The target is a MerR family transcriptional regulator from Vibrio, possibly one domain of the full protein.

Target sequence: MTISMTKTHPGMSIESGYPITISNLAKAADNSVHTVRNYLAEGLISAYSKTKGGYWLFDETALDRLTLIRAAMVAGLRLQDIKPLLSALVLPDHR

Starting binder sequence, a 94-residue minibinder: PSIYEIQKAALDFMIKMLKKIGKNTDDEGVHELVKELIKLLKEYKKEKDIDLKEVQKDLKKIVKKHKDVSEDEKNKIMGSLTIIIGVTAAWLSQ

Folding the sequences together gives this model.
Amino acid sequence: MTISMTKTHPGMSIESGYPITISNLAKAADNSVHTVRNYLAEGLISAYSKTKGGYWLFDETALDRLTLIRAAMVAGLRLQDIKPLLSALVLPDHR
Amino acid sequence: PSIYEIQKAALDFMIKMLKKIGKNTDDEGVHELVKELIKLLKEYKKEKDIDLKEVQKDLKKIVKKHKDVSEDEKNKIMGSLTIIIGVTAAWLSQ
Repeated sequence: MTISMTKTHPGMSIESGYPITISNLAKAADNSVHTVRNYLAEGLISAYSKTKGGYWLFDETALDRLTLIRAAMVAGLRLQDIKPLLSALVLPDHR
Repeated sequence: PSIYEIQKAALDFMIKMLKKIGKNTDDEGVHELVKELIKLLKEYKKEKDIDLKEVQKDLKKIVKKHKDVSEDEKNKIMGSLTIIIGVTAAWLSQ
């Protein structure tokens, strides 16, 4: 029974509060919206979906990536230093 | 990329962070702590199978042993390592 497609919904649950807006993502990551928008434009984070109204929504993976980037910046590293790990953290094909 | 490749990338990043932390301080206690943490991570990189929970446990043991490093600095270092391990583990569990 392919109703299992409901069972294969990505780990987005109502209880998580995700997906979230760029404003809420920035707050959660303790970043400015400008910074988050720049990282999105550079491909360092990705949106989960786009609404009919044209604004982006983000899941936990975007927050995880921002958290890693912030750890690198706090340590005094450059964005180039974190990119190998960010590139390795690619979600499985089932997404 | 494979689970192993993702884990190695996380270890490589932790090593890079620790090297930078060591370069940015004159605290000899921190230098010794960082050196020991890097050594452990390099040993795990040689392993055929990497258990991130064991990596975290061993890192914590090393941090706790370094009595000459302030608790603030130890928390900062261990916090950063924990973030990298936690994010990596969460990705692998999806």

All structures and binding changes described here are the output of computational models; none has been measured.

Step 1 takes the starting design as the reference and applies the mutations A9D, A10K and F13L, all in the binder's helix 1. As long as these three are included, the binder is predicted to underperform the reference by a wide margin. In the reference, binder A9 sits against target L85, A10 lies at the edge of the same residue, and F13 fills a pocket lined by target A72, L77, I82 and L85. The variant has no reliably placed interface. A plausible reason is that two charged side chains now face a greasy surface, though the three changes cannot be separated here. The reference stays as it was.

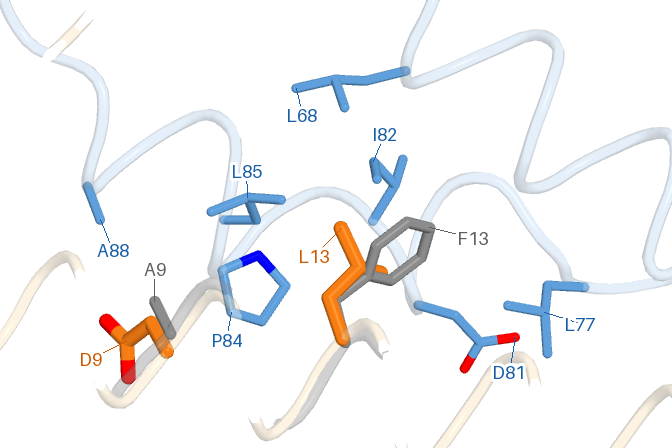
Close-up of F13L and A9D, with the variant laid onto the earlier design's pose; old side chains are gray, new ones orange, and target residues, including L77, I82 and L85, blue. The close-ups each come from a single predicted structure, whose polar contacts are dashed; a bond that most other predictions lack is treated as absent in the text.

Step 2 combines F13Y and K16E in helix 1 with I83Q in helix 4. Annotation for the binder: the trio is predicted to make it bind the target far worse. Binder K16 starts out in a salt bridge with target D81, F13 occupies its apolar pocket, and I83 lies near target T67. With all three replaced, the model loses confidence in the binding pose. Glutamate at 16 would place a negative charge near the negative D81, a likely contributor, but the other two mutations may share the cost. The reference is unchanged.

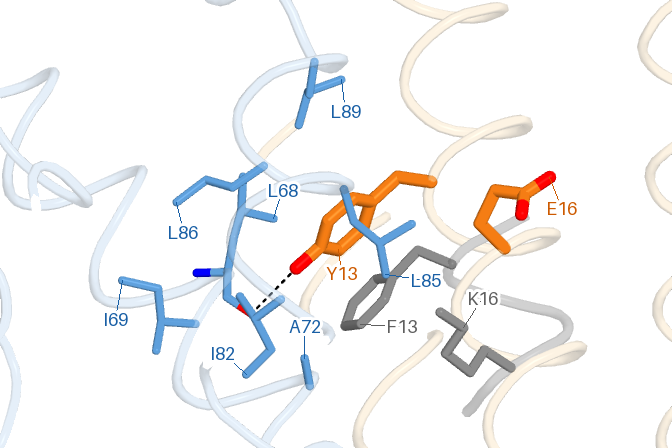
Close-up of F13Y and K16E, with target residues including A72, I82 and L85.

Step 3 tests A10V in helix 1 together with I84F in helix 4. Scored computationally, the pair gets the verdict inconsequential. Both new side chains reach further: V10 now rests firmly on target L85, and F84 spreads over L68, A71, I82 and L85, where I84 only brushed L68 and L85. Binder I83 also gains contact with A71. The added apolar contact brings no predicted benefit, and the contacts do not show why. The reference is kept.

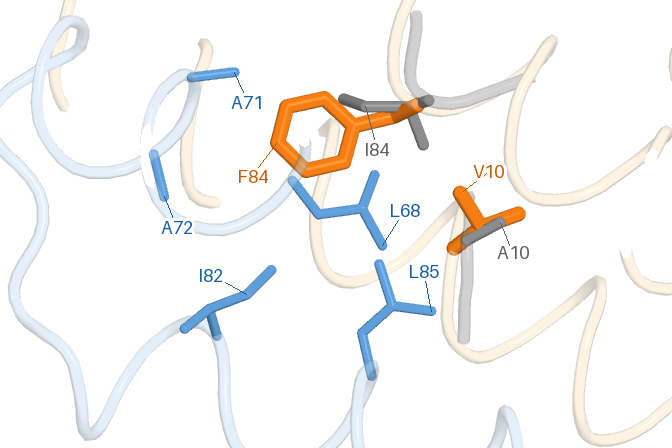
Close-up of I84F and A10V, with target residues L68, A71, A72, I82 and L85.

Step 4 brings together F13Y in helix 1 and I84V and V87L in helix 4. The combination likely makes the binder, relative to the reference, a much looser one, according to the prediction. Before the change, F13 holds the pocket around A72, L77, I82 and L85, while V87 touches target D64 and L68. Afterwards no dependable pose remains. Tyrosine's added hydroxyl is polar and may sit poorly in that apolar pocket, but V87L and I84V are not excluded as causes. The reference stands.

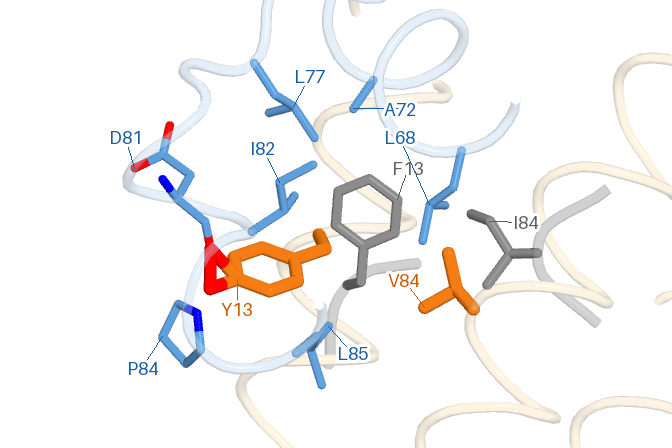
Close-up of F13Y and I84V, with target residues including L68, L77, I82 and L85.

Step 5 pairs F13S with K16N, one helical turn apart in helix 1. Together they are predicted to weaken binding to the target severely. The reference has an aromatic ring at 13 against A72, L77, I82 and L85, and a lysine at 16 paired with D81. Serine is small and polar, and asparagine carries no charge, so both the apolar contact and the salt bridge are probably given up. The model finds no trustworthy interface, and the two effects remain entangled. The reference does not move.

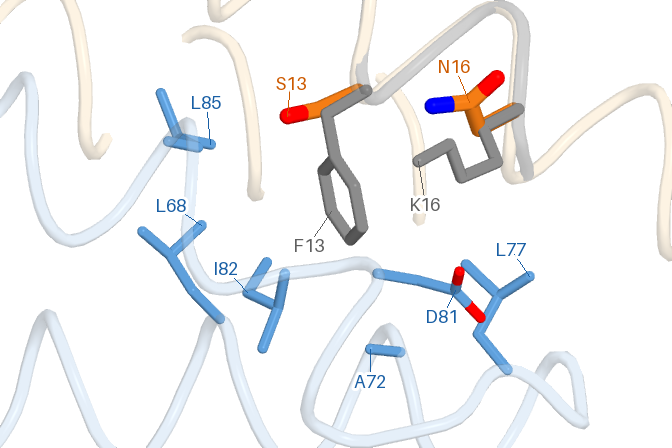
Close-up of F13S and K16N, with the variant laid onto the earlier design's pose and target residues including A72, D81, I82 and L85.

Step 6 makes the single mutation A10→V in helix 1. As long as it is included, the binder is expected to track the reference closely. Alanine 10 only grazes target L85; valine, being larger, makes a fuller contact with the same leucine. That modest apolar gain does not translate into better predicted binding, so this position appears to tolerate valine without needing it. The reference keeps A10.

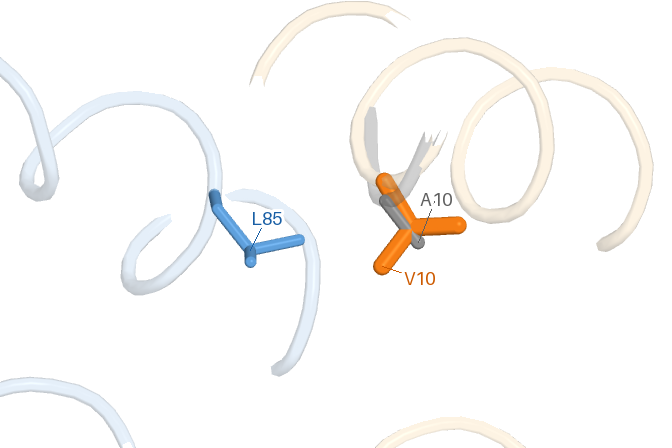
Close-up of A10V, with target residue L85.

Step 7 makes F13→L alone, in the middle of helix 1. Annotation for the binder: F13L is predicted to make it bind the target better. The leucine itself touches its surroundings more lightly than the phenylalanine did, skimming L68, L77, D81, I82 and L85. Neighbors compensate: A10 settles against L85, and I83 in helix 4 reaches T67 and A71. The smaller side chain may let the helices sit closer, which is an inference. Since F13L helps by itself, the collapse in step 1 probably traces to A9D, A10K or both. The reference now carries L13.

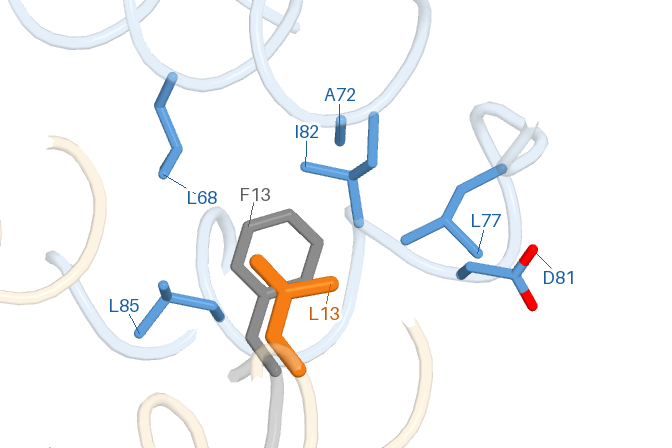
Close-up of F13L, with target residues L68, A72, L77, D81, I82 and L85.

Step 8 changes K16→Y in helix 1. Scored computationally, the variant's verdict is strongly detrimental. Lysine 16 makes only light contact with target L77 and D81 in the current reference, yet replacing it alone leaves the model without a confident pose. Tyrosine is uncharged and cannot offer the positive charge that suits the acidic D81, which is the likeliest reason. The reference retains K16.

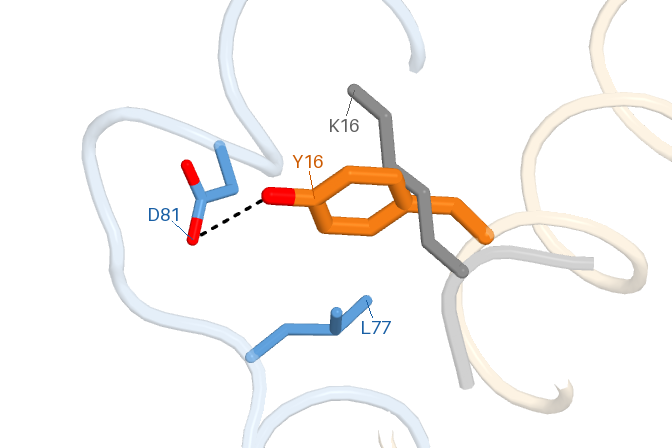
Close-up of K16Y, with target residues L77 and D81.

Step 9 changes M17→W in helix 1. The mutation likely makes the binder, relative to the reference, neither tighter nor looser in the model's estimate. Methionine 17 rests on target A75; the broad tryptophan covers L68, A71, A72, A75 and L77. Helix 4 pays for it: I83 gives up T67 and A71 for L68, and I84 gives up L68. Gains and losses may roughly cancel. The reference keeps M17.

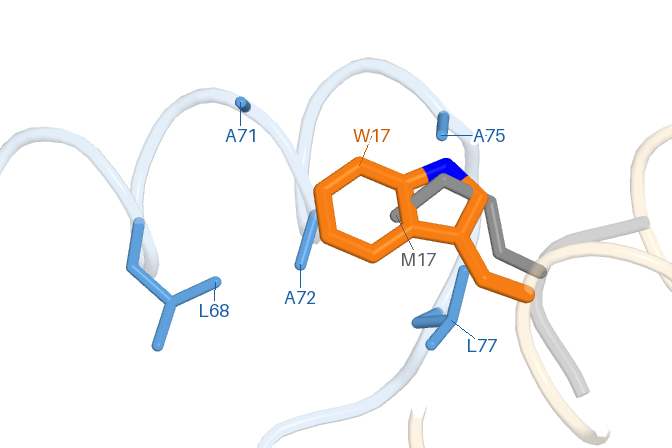
Close-up of M17W, with target residues L68, A71, A72, A75 and L77.

Step 10 combines A9V with L13N in helix 1. The pair is predicted to weaken binding to the target drastically. Alanine 9 sits on L85, and L13 lies among L68, L77, D81, I82 and L85. In the variant, neither position has a credible placement. Asparagine puts a polar amide where the surroundings are mostly apolar, a probable cause, although A9V has not been tested apart from it. The reference is retained.

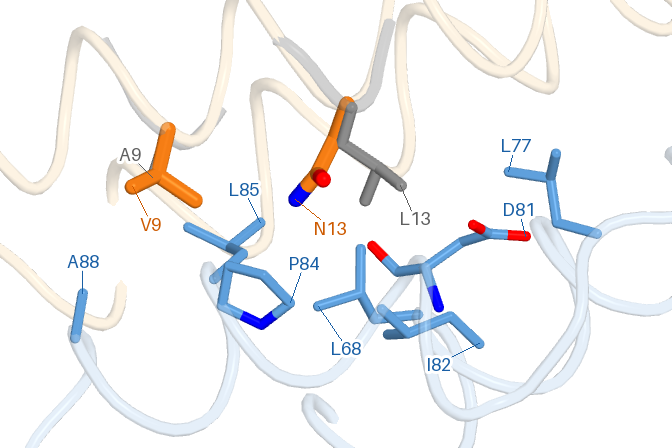
Close-up of L13N and A9V, with the variant laid onto the earlier design's pose and target residues including L77, I82 and L85.

Step 11 alters the binder's first turn and a half with P1F, I6T and A9F. As long as these are included, the binder is predicted to match the reference closely. F1 trades contact with V90 for S87 while keeping A88; T6 still touches A88; F9 extends from L85 to P84 and A88. K16 also forms a salt bridge with D81. More aromatic surface at this end thus earns no predicted advantage, and the contacts do not say why. The reference is unchanged.

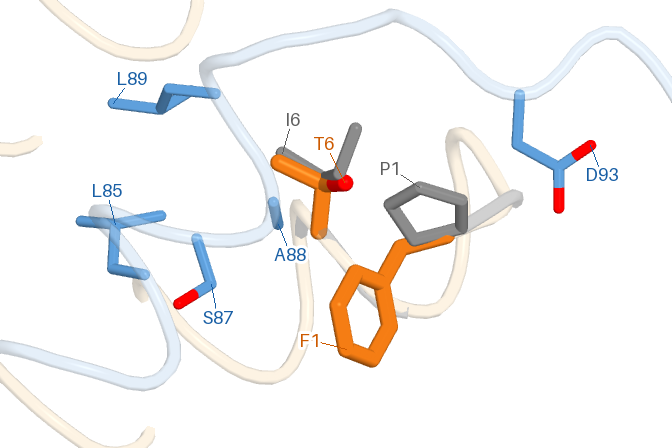
Close-up of P1F and I6T, with the old binder laid onto the new pose and target residues including S87, A88 and L89.

Step 12 pairs A10P with K20Q, both in helix 1. Annotation for the binder: the pair is predicted to make it bind the target far worse. The contacts hardly differ: P10 still meets L85, Q20 still meets G76 and L77, W91 gains T61, and I84 loses L68. The interface therefore does not account for the drop. Proline is a poor fit inside a helix, so damage to the binder's own fold is a reasonable suspicion. The reference keeps A10 and K20.

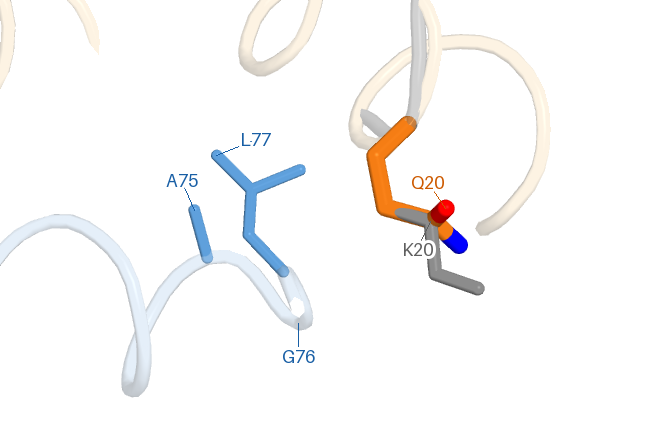
Close-up of K20Q, with the old binder laid onto the new pose and target residues A75, G76 and L77.

Step 13 changes three helix 4 positions: K76H, S80L and V87I. Scored computationally, the trio gets the verdict beneficial. H76 comes to graze target V74, where K76 had no steady contact. L80 covers A71, V74 and A75, which S80 scarcely reached, and I87 adds T67 and L68 to the D64 contact of V87. Larger apolar side chains facing an apolar strip are the likely source of the gain, though the shares of the three cannot be assigned. All three enter the reference.

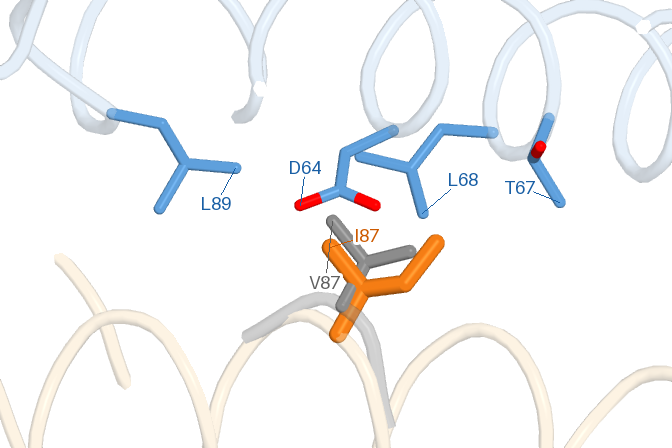
Close-up of V87I, with target residues D64, T67, L68 and L89.

Step 14 applies P1I at the N-terminus, A9M in helix 1 and Q94E at the C-terminus. Together they likely make the binder, relative to the reference, a looser one by prediction. I1 keeps A88 but drops V90; M9 holds L85 and adds A88; position 94 has no steady target contact before or after. I83 even gains T67. These small shifts do not clearly explain the decline. The reference stays as it was.

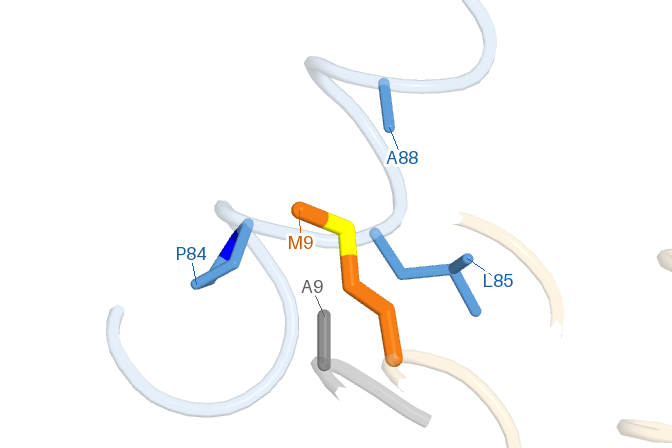
Close-up of A9M, with target residues P84, L85 and A88.

Step 15 makes I84V and W91Y in helix 4. The pair is predicted to strengthen binding to the target. V84 settles on L68, which I84 only skimmed. W91 had covered T61, L89, V90 and L91; Y91 keeps L89 and its side chain hydrogen-bonds to the backbone of V90. Elsewhere, K16 forms a hydrogen bond to the backbone of D81, and M17 reaches A72. Tyrosine's combination of ring and hydroxyl may suit this mixed site, but the two mutations were not separated. Both join the reference.

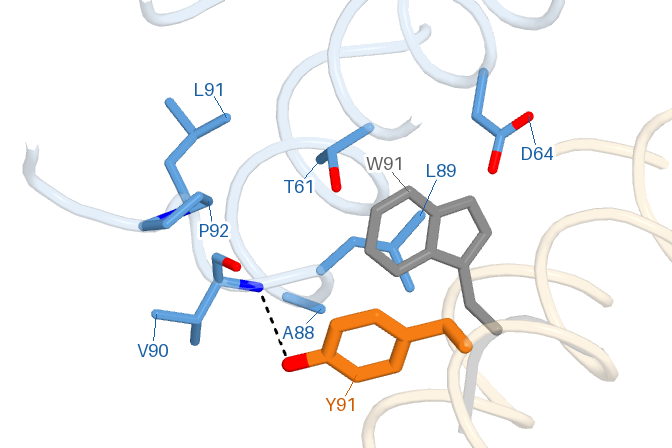
Close-up of W91Y, with target residues including T61, L89, V90 and L91.

Step 16 combines A10I and L13H in helix 1 with Y91W in helix 4. As long as these are included, the binder is predicted to fall far short of the reference. L13 had rested on I82, A10 on L85, and Y91 on L89 with its hydrogen bond to V90. The model can no longer place the interface reliably. Histidine is more polar than leucine and may fit badly beside I82, while Y91W removes the hydroxyl; the blame stays shared. The reference is kept.

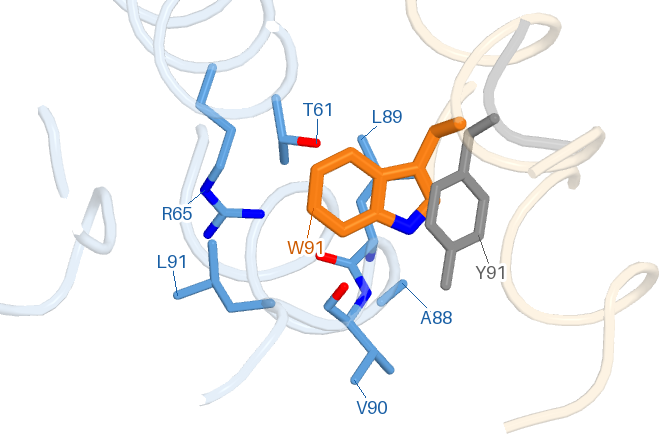
Close-up of Y91W, with the variant laid onto the earlier design's pose and target residues including T61, L89 and V90.

Step 17 changes L13→K alone. Annotation for the binder: L13K is predicted to make it bind the target much worse. Leucine 13 lies on target I82, and with lysine there the confident pose disappears. A charged side chain is costly to bury against an apolar one, which probably explains the loss. As a single mutation, this is clear predicted evidence that position 13 rejects a positive charge. The reference retains L13.

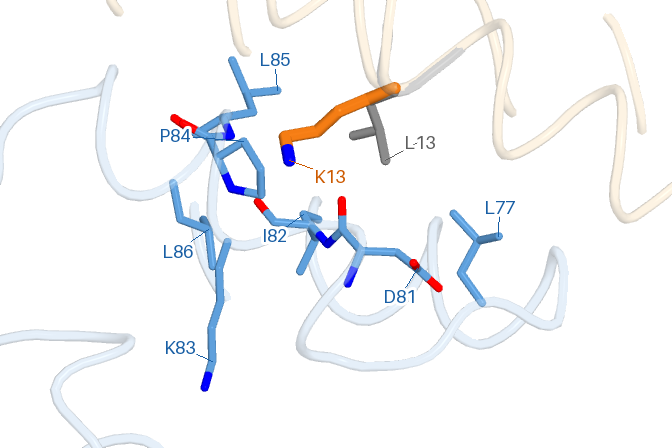
Close-up of L13K, with the variant laid onto the earlier design's pose and target residues including L77, D81, I82 and L85.

Step 18 introduces two arginines, I6R in helix 1 and Y91R in helix 4. Scored computationally, the double variant's verdict is heavily detrimental. R91 gains a salt bridge with target D64 but loses L89 and the hydrogen bond to V90; R6 only skirts A88 and L89. The whole pose shifts, costing P1 its contact with V90 and both A9 and A10 theirs with L85. One new ion pair apparently does not repay the lost apolar contact. The reference stands.

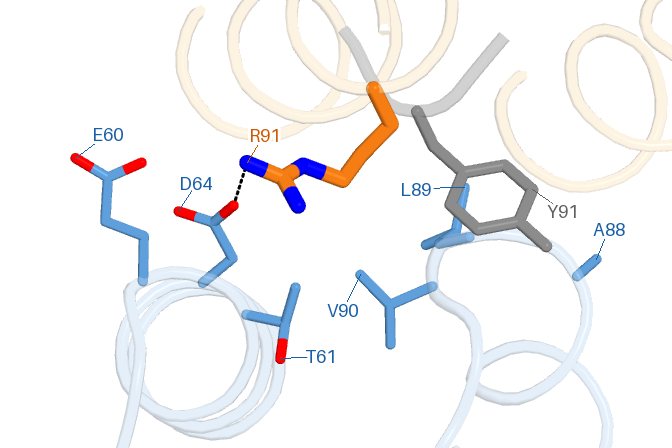
Close-up of Y91R, with target residues including D64, A88, L89 and V90.

Step 19 changes A9→L in helix 1. The mutation likely makes the binder, relative to the reference, neither tighter nor looser in the prediction. L9 keeps L85 and adds P84, but P1 loses V90 and K16 loses its hydrogen bond to the backbone of D81. The extra apolar contact may simply be offset by those losses. The reference keeps A9.

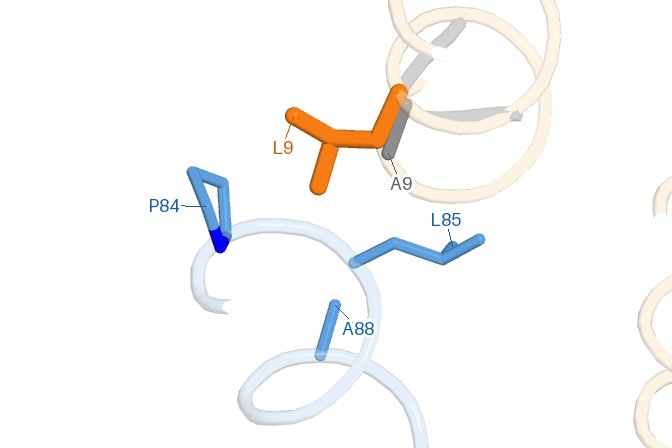
Close-up of A9L, with target residues P84, L85 and A88.

The best design is therefore the reference set at step 15, carrying F13L, K76H, S80L, I84V, V87I and W91Y; it is predicted to bind far better than the starting design.

Final binder sequence: PSIYEIQKAALDLMIKMLKKIGKNTDDEGVHELVKELIKLLKEYKKEKDIDLKEVQKDLKKIVKKHKDVSEDEKNHIMGLLTIVIGITAAYLSQ

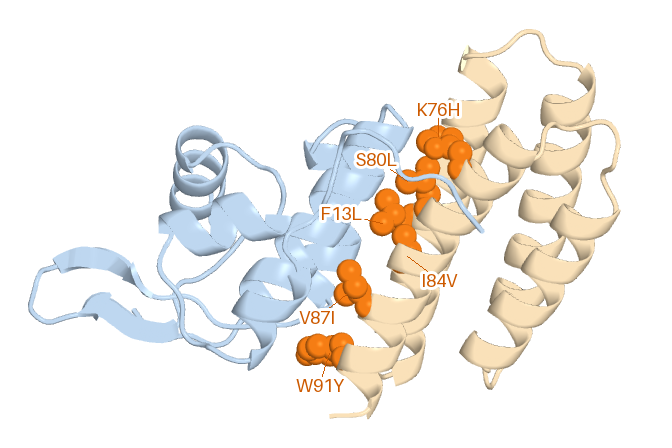
The whole final complex, with the target pale blue, the binder pale orange, and the side chains that differ from the start shown as orange spheres.

Taken together, the predictions favor a binder that lays two helices on a largely apolar target surface. In helix 1, position 13 carries much of the interface and favors leucine over phenylalanine beside I82; lysine there is strongly disfavored, and serine, asparagine, histidine and tyrosine appear only in combinations that fail. Position 16 favors lysine near D81: tyrosine alone is heavily penalized, and glutamate and asparagine fare badly in company. Positions 9 and 10 favor small apolar residues against L85. Leucine at 9 and valine at 10 are tolerated without gain, while charge at these sites, or proline at 10, is best avoided on present, combined evidence. Position 17 accepts methionine or tryptophan equally.

In helix 4, the predictions favor leucine at 80 against A71, V74 and A75, isoleucine at 87 against D64, T67 and L68, and valine at 84 on L68, though each arrived with other mutations. Position 91 favors tyrosine, which pairs contact on L89 with a hydrogen bond to the backbone of V90; arginine there, tried alongside I6R, is disfavored despite its salt bridge. More contact is not a reliable guide: several larger side chains touch more of the target and gain nothing in the predictions.